# Reading a binder interface, one mutation at a time

Target, the C-terminal domain-containing protein NO VEIN from Flavobacterium rivuli (possibly one domain of it): MGDQKMTEDKAVLLLVNYLENRGWKIDGYCLGQTKGCDITANKNFENIKIEVKGSRAGDLSPTRKRKYFDRGQIKTHFGRAIVKILEDKYKNPACRVAIAHPFDNDIISAIGHLIPFLKKLEIEHFWIYEDGKIEHIC

Starting design, an 86-residue minibinder: SMTKKEIIKEVKKILKKNGVVKLEKKYREEYGGPYSFRLRNEDGLIAAAVNVNDDGEWYAALSNASKMTEEEAIKLAELLRELVLN

The two are predicted to dock like this:
Amino acid sequence: MGDQKMTEDKAVLLLVNYLENRGWKIDGYCLGQTKGCDITANKNFENIKIEVKGSRAGDLSPTRKRKYFDRGQIKTHFGRAIVKILEDKYKNPACRVAIAHPFDNDIISAIGHLIPFLKKLEIEHFWIYEDGKIEHIC
Amino acid sequence: SMTKKEIIKEVKKILKKNGVVKLEKKYREEYGGPYSFRLRNEDGLIAAAVNVNDDGEWYAALSNASKMTEEEAIKLAELLRELVLN
Repeated sequence: MGDQKMTEDKAVLLLVNYLENRGWKIDGYCLGQTKGCDITANKNFENIKIEVKGSRAGDLSPTRKRKYFDRGQIKTHFGRAIVKILEDKYKNPACRVAIAHPFDNDIISAIGHLIPFLKKLEIEHFWIYEDGKIEHIC
Repeated sequence: SMTKKEIIKEVKKILKKNGVVKLEKKYREEYGGPYSFRLRNEDGLIAAAVNVNDDGEWYAALSNASKMTEEEAIKLAELLRELVLN
């Protein structure tokens, strides 16, 4: 099947490309497990910090095994991202914060109904499509 | 074992074959490792990225802008690892 689930690292690159095309200067992002895969960027004196999640663990590394995240893992990762983002807002209230996910049926099933509540918390969301399309919910 | 010149030649071959016109190298800890390579195509999009840590562990990723196969990305990452650890 030509529809492999998106790794976290691929999601990061797709979102970085989107942000740069919209005039954001990328301050940082990472690949792999060295730190979280947060994207930090600035534009017109605004800062944004984005927690990026993937549909599966891993990258193109000989020491990593790839597996898809199950429903429980997706929920756990999402909950941890929310806690982290809320702490980031306390520390830097002027910084915009967001969570990003691949547009993936398992992710949509697990937490898609929760995404509208992020707006009430002033947490933005990005859906990342395999073709590079980005849906940004402010 | 390959010389530095031979490694660079093989890297350039992979880049040219896959439409990569710019390789950006940075040493920044905030990128998750001491060496970060970003590979851009003619449109300025990041087609691929490679990180190489001080301990020799590497990570690679491909975007939808890349024509590079996963096998080519692994080879590229291993070559870049040898360049920065020598």

The structures and rankings here all come from computation; nothing has been measured, so take every statement about binding as a forecast.

The binder meets the target on several surfaces. One is a target helix carrying D9, L13, L14, N17 and E20, which mixes greasy leucines with acids. Beside it run G28, Y29, L31 and G32, and further along lies the stretch from L60 to T63, with the basic R66 nearby. In the starting design, the binder's strand 4 (W58, Y59, A60, A61, S63) covers much of this surface. R38 and R40 on strand 2 reach Y29 and E20, while the loop residues L45 and I46 sit against the helix at N17 and L13.

Each trial changes the best design so far, and a mutation is kept only if the result ranks better.

## E57F

E57 is an acid on the binder's strand 4, near the target's T63. What happens when it becomes an aromatic phenylalanine?

E57F ranks worse, so the starting design remains the best so far. E57 hydrogen-bonds to the target's T63. F57 gives that up and instead lies against S61, P62 and T63, while the binder's E70 picks up a salt bridge with R64. A likely reason for the drop is that a greasy ring cannot replace the polar bond to T63.

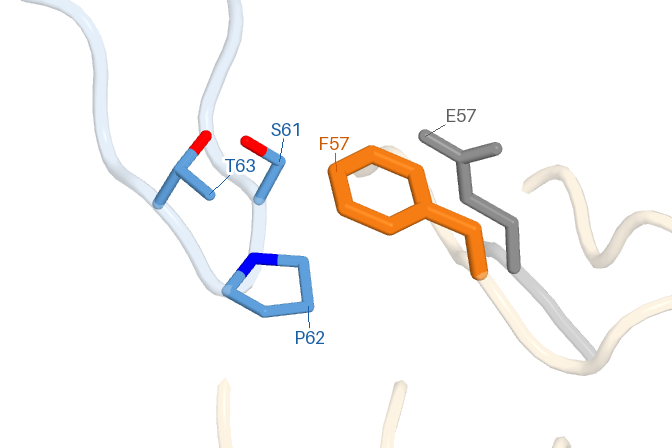
Close-up of E57F with the target's S61, P62 and T63; the old side chain is gray, the new one orange and the target's residues blue. In every panel, a dashed line is a polar contact in that particular model; some don't hold up in repeat predictions, and the text doesn't count them.

## Y31P, G32M, A61Y and L62E

Two mutations fall in a binder loop (Y31P, G32M) and two on strand 4 (A61Y, L62E). How does the combination rank?

It is far inferior by the score, and the best design so far is unchanged. Before the change, Y31 rests on the target's G28 and Y29, A61 fits against D9 and L13, and G32 and L62 make only light contact. Afterward the model cannot place the binder reliably, so no new contacts can be read. The set removes an aromatic ring, enlarges two small residues and puts a charge near L13 and L60; any of these could hurt, and the trial cannot say which does.

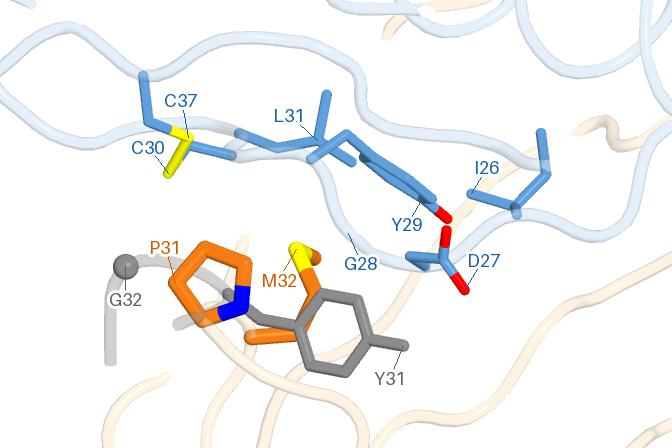
Close-up of Y31P and G32M with target residues including G28, Y29, C30 and L31.

## E30D, A48E, Y59H and A61I

Here a loop acid is shortened (E30D), a strand 3 alanine becomes an acid (A48E), and strand 4 takes Y59H and A61I. Is this set better or worse than the best design so far?

It ranks far worse and is dropped. In the best design so far, Y59 covers the target's L31 and G32, A61 sits on D9 and L13, and E30 and A48 only graze C30 and L13. The mutated design has no dependable pose. The new charge at 48, close to L13, is one suspect, but the blame cannot be divided among the four.

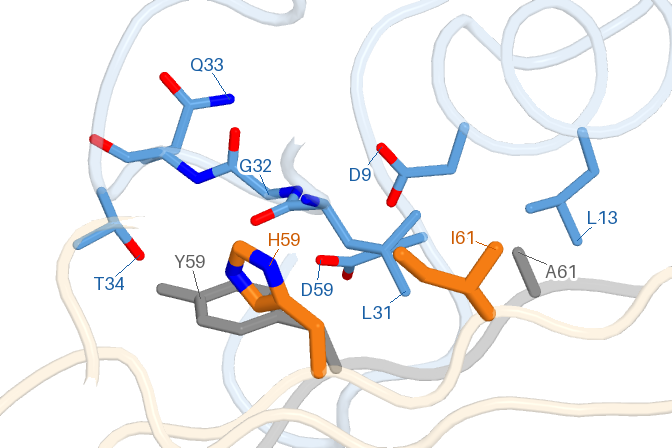
Close-up of Y59H and A61I, laid onto the earlier design's pose, with target residues including D9, L13, L31 and G32.

## G32L, L45E, A60L and E70R

This trial adds bulk at G32 and A60, swaps greasy L45 for an acid, and reverses the charge of E70 on helix 2. What does the combination do?

It is computed to be strongly unfavorable, and the best design so far stands. L45 had rested on the target's N17, A60 had paired backbone to backbone with L60, and E70 had touched L60 while forming a salt bridge with R66. The prediction offers no trustworthy replacement for these contacts. An arginine at 70 would face the like-charged R66, a plausible handicap, though three other changes came with it.

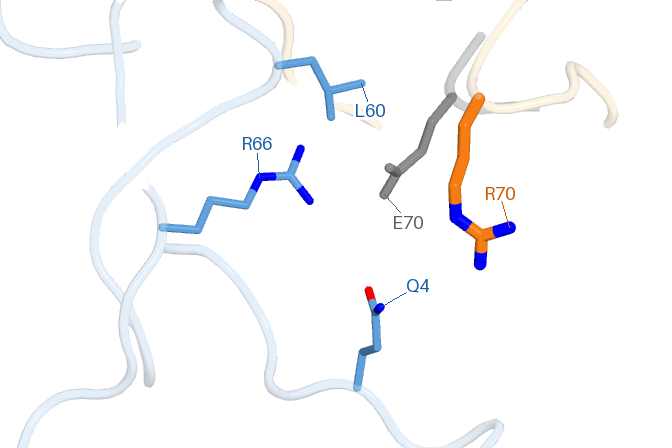
Close-up of E70R, laid onto the earlier design's pose, with the target's Q4, L60 and R66.

## W58D

W58 is a large aromatic residue on strand 4, and here it alone becomes aspartate. How much does that matter?

W58D ranks far worse, so W58 is retained. The tryptophan lies across the target's L60, S61 and P62, and its backbone also hydrogen-bonds to S61. With D58, the model no longer finds a pose worth trusting. The probable problem is a negative charge set against a largely nonpolar patch.

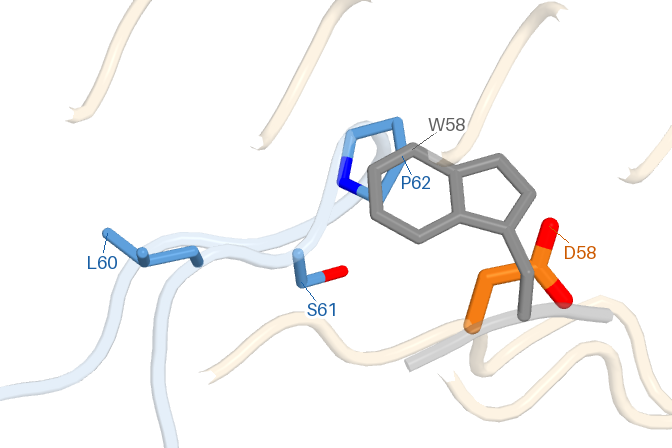
Close-up of W58D with the target's L60, S61 and P62.

## Y59W

Y59 is the next residue along strand 4. Does a bigger aromatic, tryptophan, do better there?

No: Y59W is inferior by the score, and the best design so far keeps its tyrosine. Y59 had covered both L31 and G32 of the target. W59 still meets G32 but exchanges L31 for D59. Losing greasy L31 for an acid is a reasonable, though unproven, explanation.

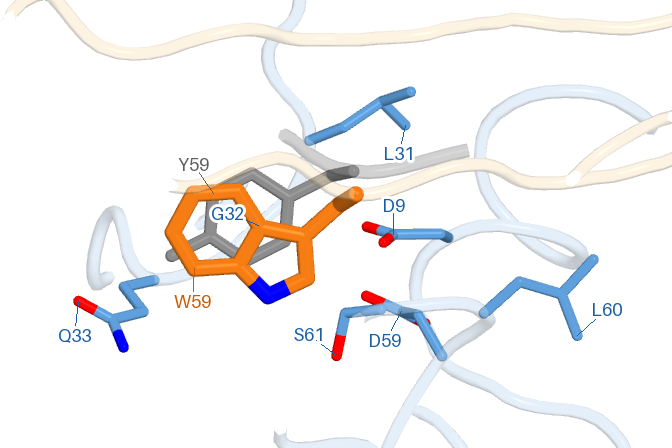
Close-up of Y59W with target residues including L31, G32 and D59.

## E70V

E70 sits on the binder's helix 2, near the target's L60 and R66. What if its charge is removed and a small greasy valine takes its place?

E70V ranks worse and is not carried forward. E70 had both a salt bridge with R66 and good contact with L60; V70 only brushes L60. Elsewhere, the binder's R38 gains a salt bridge with E20, but that does not rescue the ranking. An uncharged side chain has nothing to attract the basic R66, which may explain the loss.

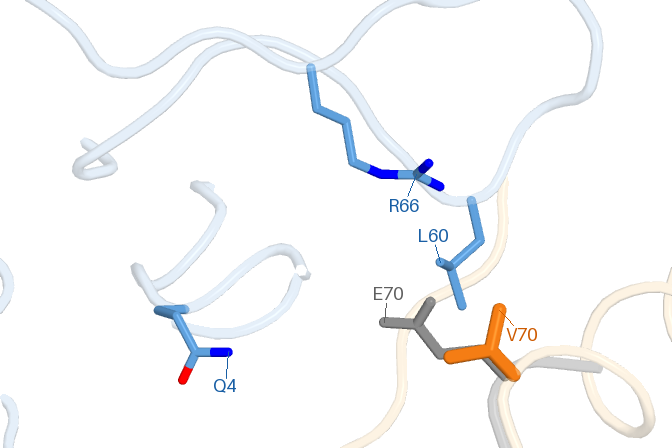
Close-up of E70V with the target's Q4, L60 and R66.

## N51Q

N51, on strand 3, touches the target's L31. Glutamine carries the same amide on a longer side chain. Does the extra length help?

N51Q ranks better and becomes the best design so far. Q51 still rests on L31 and now also hydrogen-bonds to that residue's backbone. Y31 loses its contact with G28, evidently a tolerable price. The longer reach probably lets the amide make the new bond.

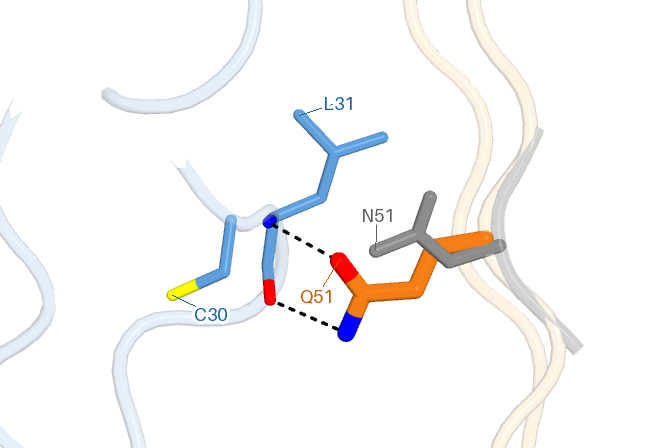
Close-up of N51Q with the target's C30 and L31.

## L62Y

L62, also on strand 4, makes only light contact with the target's K10, L13 and D59. Can a tyrosine make more of the position?

L62Y is far inferior by the score, and the design with Q51 stays in place. Y62 still only skims K10 and L13, and the neighboring S63 loses its hold on L13. These modest shifts don't account for so large a drop; the bulkier, more polar side chain may simply fit poorly.

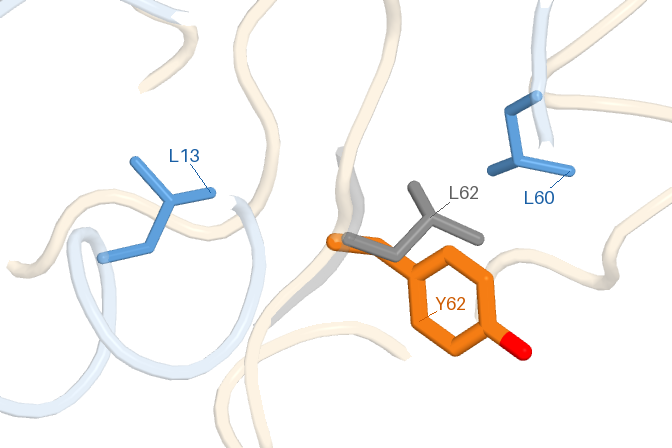
Close-up of L62Y with the target's L13 and L60.

## A60L

A60 is a small strand 4 residue beside the target's L60. Would a larger greasy residue grip that leucine better?

It is computed to be unfavorable, so A60 stays. A60 had packed against L60 and paired with it backbone to backbone. L60 of the binder loses both contacts and lightly touches D9 and L31 instead, while W58 lets go of S61 and P62. Leucine's size is the likely culprit, apparently pushing the strand out of its earlier fit.

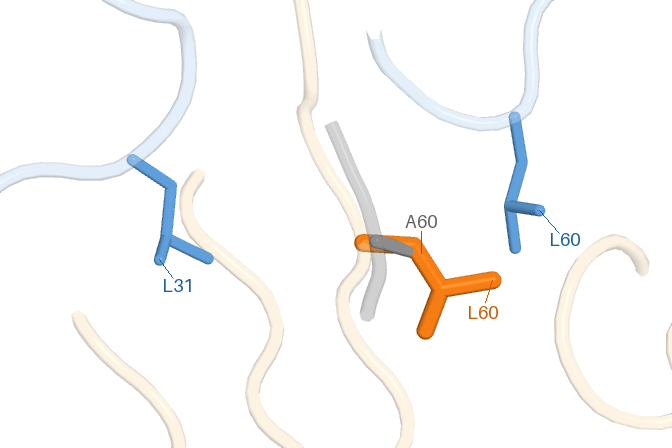
Close-up of A60L with the target's L31 and L60.

## W58M

W58 is changed again, this time to methionine, which is greasy but not aromatic. Where does this version rank?

W58M ranks about level with the best design so far, and so does not replace it. The contacts alone would suggest something worse: M58 holds nothing on the target steadily, and A60 and E70 both lose their contact with L60. Why the ranking holds is not clear from them. Methionine is at least uncharged, so it brings no acid to this nonpolar patch.

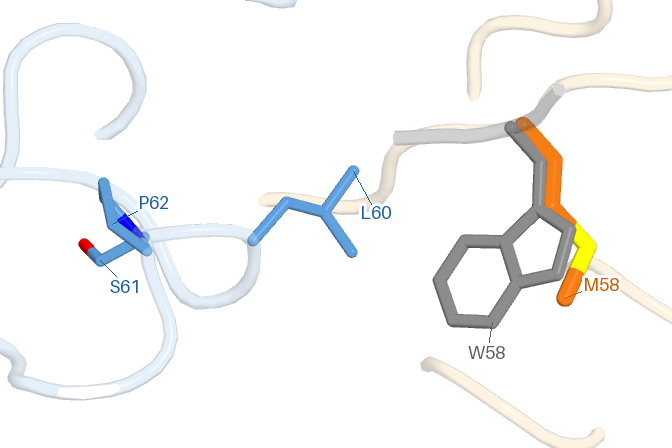
Close-up of W58M with the target's L60, S61 and P62.

## R28K, L45E, A49S and E70Q

Four mutations arrive together: R28K on strand 1, L45E in a loop, A49S on strand 3 and E70Q on helix 2. How does the set fare?

It ranks far worse and is set aside. R28 had hydrogen-bonded to the backbone of the target's Y29, L45 had rested on N17, A49 on L13, and E70 had bridged to R66. No believable arrangement emerges for the new side chains. E70Q gives up a charge and L45E adds one among greasy contacts, but the trial does not separate them.

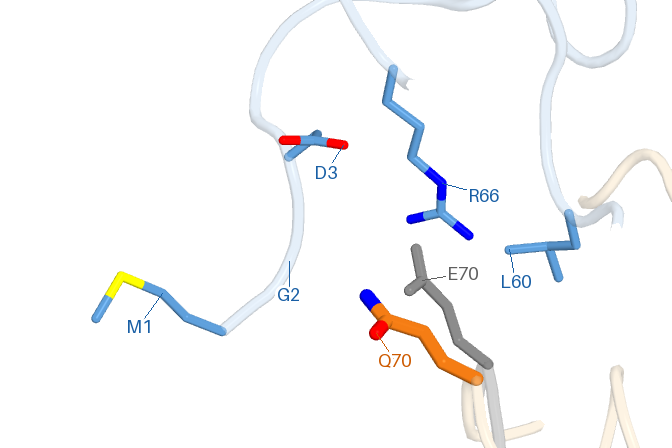
Close-up of E70Q, laid onto the earlier design's pose, with target residues including L60 and R66.

## R40H

R40, on strand 2, faces the target's acidic E20. Can histidine serve in its place?

R40H ranks far worse, and the arginine is kept. R40 forms a salt bridge with E20, whereas H40 has no lasting contact with the target. The bridge between E70 and R66 disappears as well. Histidine is shorter and usually carries little positive charge, so it is probably a weak partner for E20.

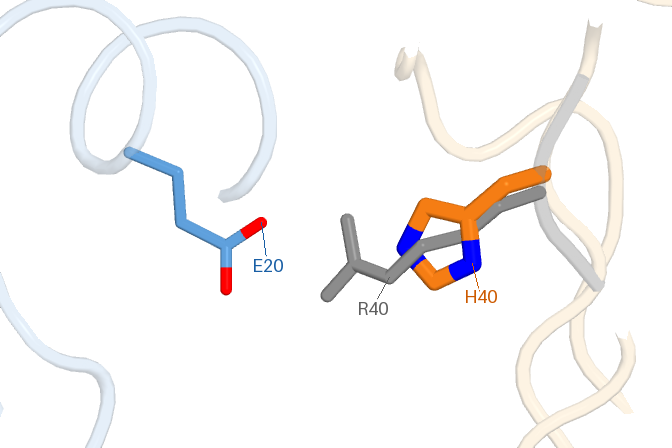
Close-up of R40H with the target's E20.

## A61Q

A61 is a small residue on strand 4, against the target's D9 and L13. What does a longer, polar glutamine do there by itself?

A61Q is computed to be highly unfavorable, and A61 remains. The alanine's snug contact with D9 and L13 is replaced by no pose that can be relied on. The site seems to have little room for a larger side chain.

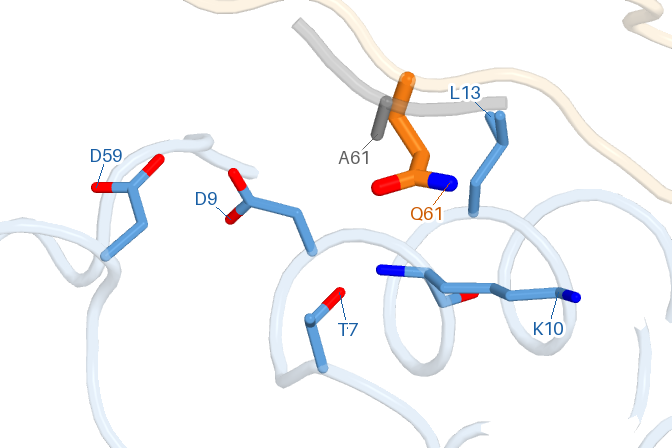
Close-up of A61Q with target residues including D9, K10 and L13.

## I46L, V50I, S63T and E70D

These four swaps are all conservative: I46L in a loop, V50I on strand 3, S63T on strand 4 and E70D on helix 2. Do such gentle changes add up to a gain?

They do not; the set is far inferior by the score. Yet most contacts survive. L46 keeps its place on L13 and its backbone bond to N17, I50 still grazes L31, and T63 adds L14 to L13. D70 stays on L60 without the salt bridge to R66. Elsewhere L45 leaves N17 and N64 leaves L14. These losses seem too small to explain the result, and no single swap can be blamed.

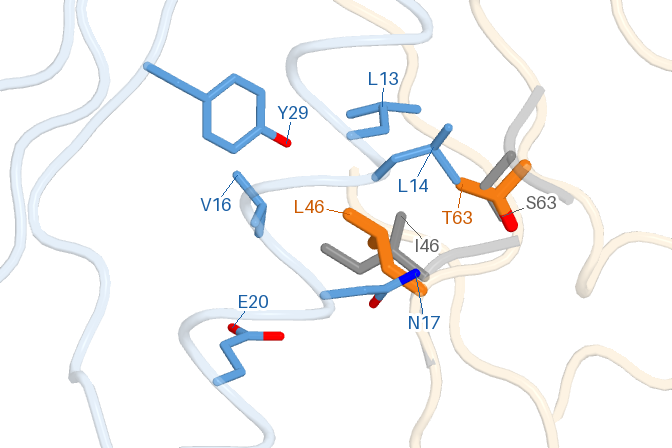
Close-up of I46L and S63T with target residues including L13, L14 and N17.

## R38A, I46V, Q51F and E70F

This trial trims R38 on strand 2 and I46 in its loop, and puts phenylalanine at Q51 and E70. What is the outcome?

The set ranks far worse, leaving the best design so far as it was. R38 and Q51 had both hydrogen-bonded to the target, to Y29 and to the backbone of L31; I46 had rested on L13, and E70 had bridged to R66. The prediction gives no secure pose for the new version. Three polar or charged side chains vanish at once, a plausible cause, but their shares are unknown.

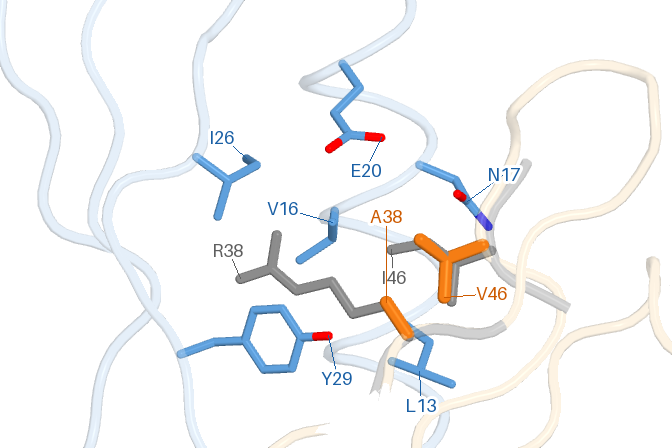
Close-up of I46V and R38A, laid onto the earlier design's pose, with target residues including L13, E20 and Y29.

## E70D

Now E70D is tried on its own, one carbon shorter with the same charge. Is it better or worse than glutamate?

E70D ranks better and is carried forward. D70 keeps its contact with L60 but loses the salt bridge to R66, so the contacts do not explain the gain. What it does preserve is a negative charge near the basic R66.

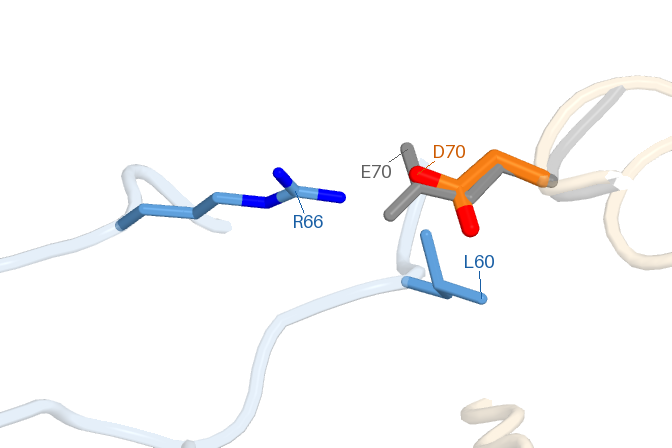
Close-up of E70D with the target's L60 and R66.

## K4T, P34R, A49G and D54E

This set touches helix 1 (K4T), strand 2 (P34R), strand 3 (A49G) and a loop (D54E). How does it compare with the design carrying Q51 and D70?

It is superior by the score and becomes the new best. P34 had no steady contact, but R34 hydrogen-bonds to the backbone of the target's Y29 and lies against C30. Positions 4 and 54 touch nothing steadily before or after, and G49 only lightly meets L13 and L31, where A49 had packed on L13. Nearby, Y31 gains T34 and a hydrogen bond to the backbone of G36, and R28 switches its bond from the backbone of Y29 to that of D27. S63 loses L13. The new arginine contacts are a likely contributor, but the four mutations were never separated.

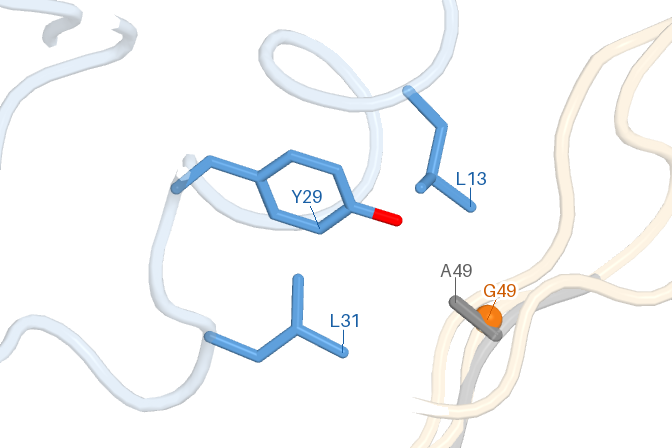
Close-up of A49G with the target's L13, Y29 and L31.

## The overall best design

This last design is the overall best. It carries N51Q, E70D, K4T, P34R, A49G and D54E, and ranks far better than the start, with a confidently predicted interface.

Final design: SMTTKEIIKEVKKILKKNGVVKLEKKYREEYGGRYSFRLRNEDGLIAAGVQVNEDGEWYAALSNASKMTDEEAIKLAELLRELVLN

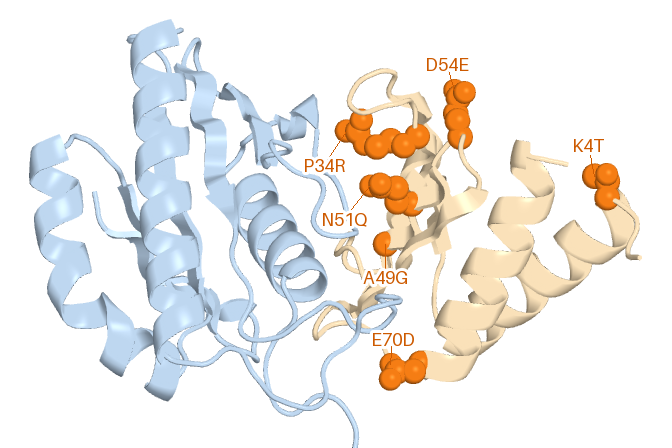
The whole final complex, with the target pale blue, the binder pale orange and the side chains that differ from the start shown as orange spheres.

## What this target wants from a binder

The predictions favor small residues on the middle of strand 4. A61 sits against D9 and L13, and glutamine alone there ranks far worse; tyrosine and isoleucine also appear only in failing sets. A60 beside L60 is better left small than made leucine. L62 should not become tyrosine, even though it touches little.

Next to these, Y59 suits L31 and G32 better than tryptophan does. Position 58, near L60, tolerates tryptophan or methionine but not aspartate, so avoid a negative charge there. At 57, glutamate is favored over phenylalanine.

Polar and charged partners need matching. Arginine at 40 is favored opposite the acidic E20, and histidine is a poor substitute. Glutamine at 51 reaches the backbone of L31. At 70, a short acid ranks best and valine ranks worse, yet the salt bridge to R66 is evidently not essential. Arginine at 34 looks promising for Y29 and C30, but it was tested only in company.

Other positions remain open questions. L45 and I46 against the helix, R28 and R38 near Y29, and Y31 by the loop from C30 to C37 all make contacts in the final design, but their replacements were tried only in groups. The cautious course is to keep them, avoid an acid at 45, and test changes there one at a time.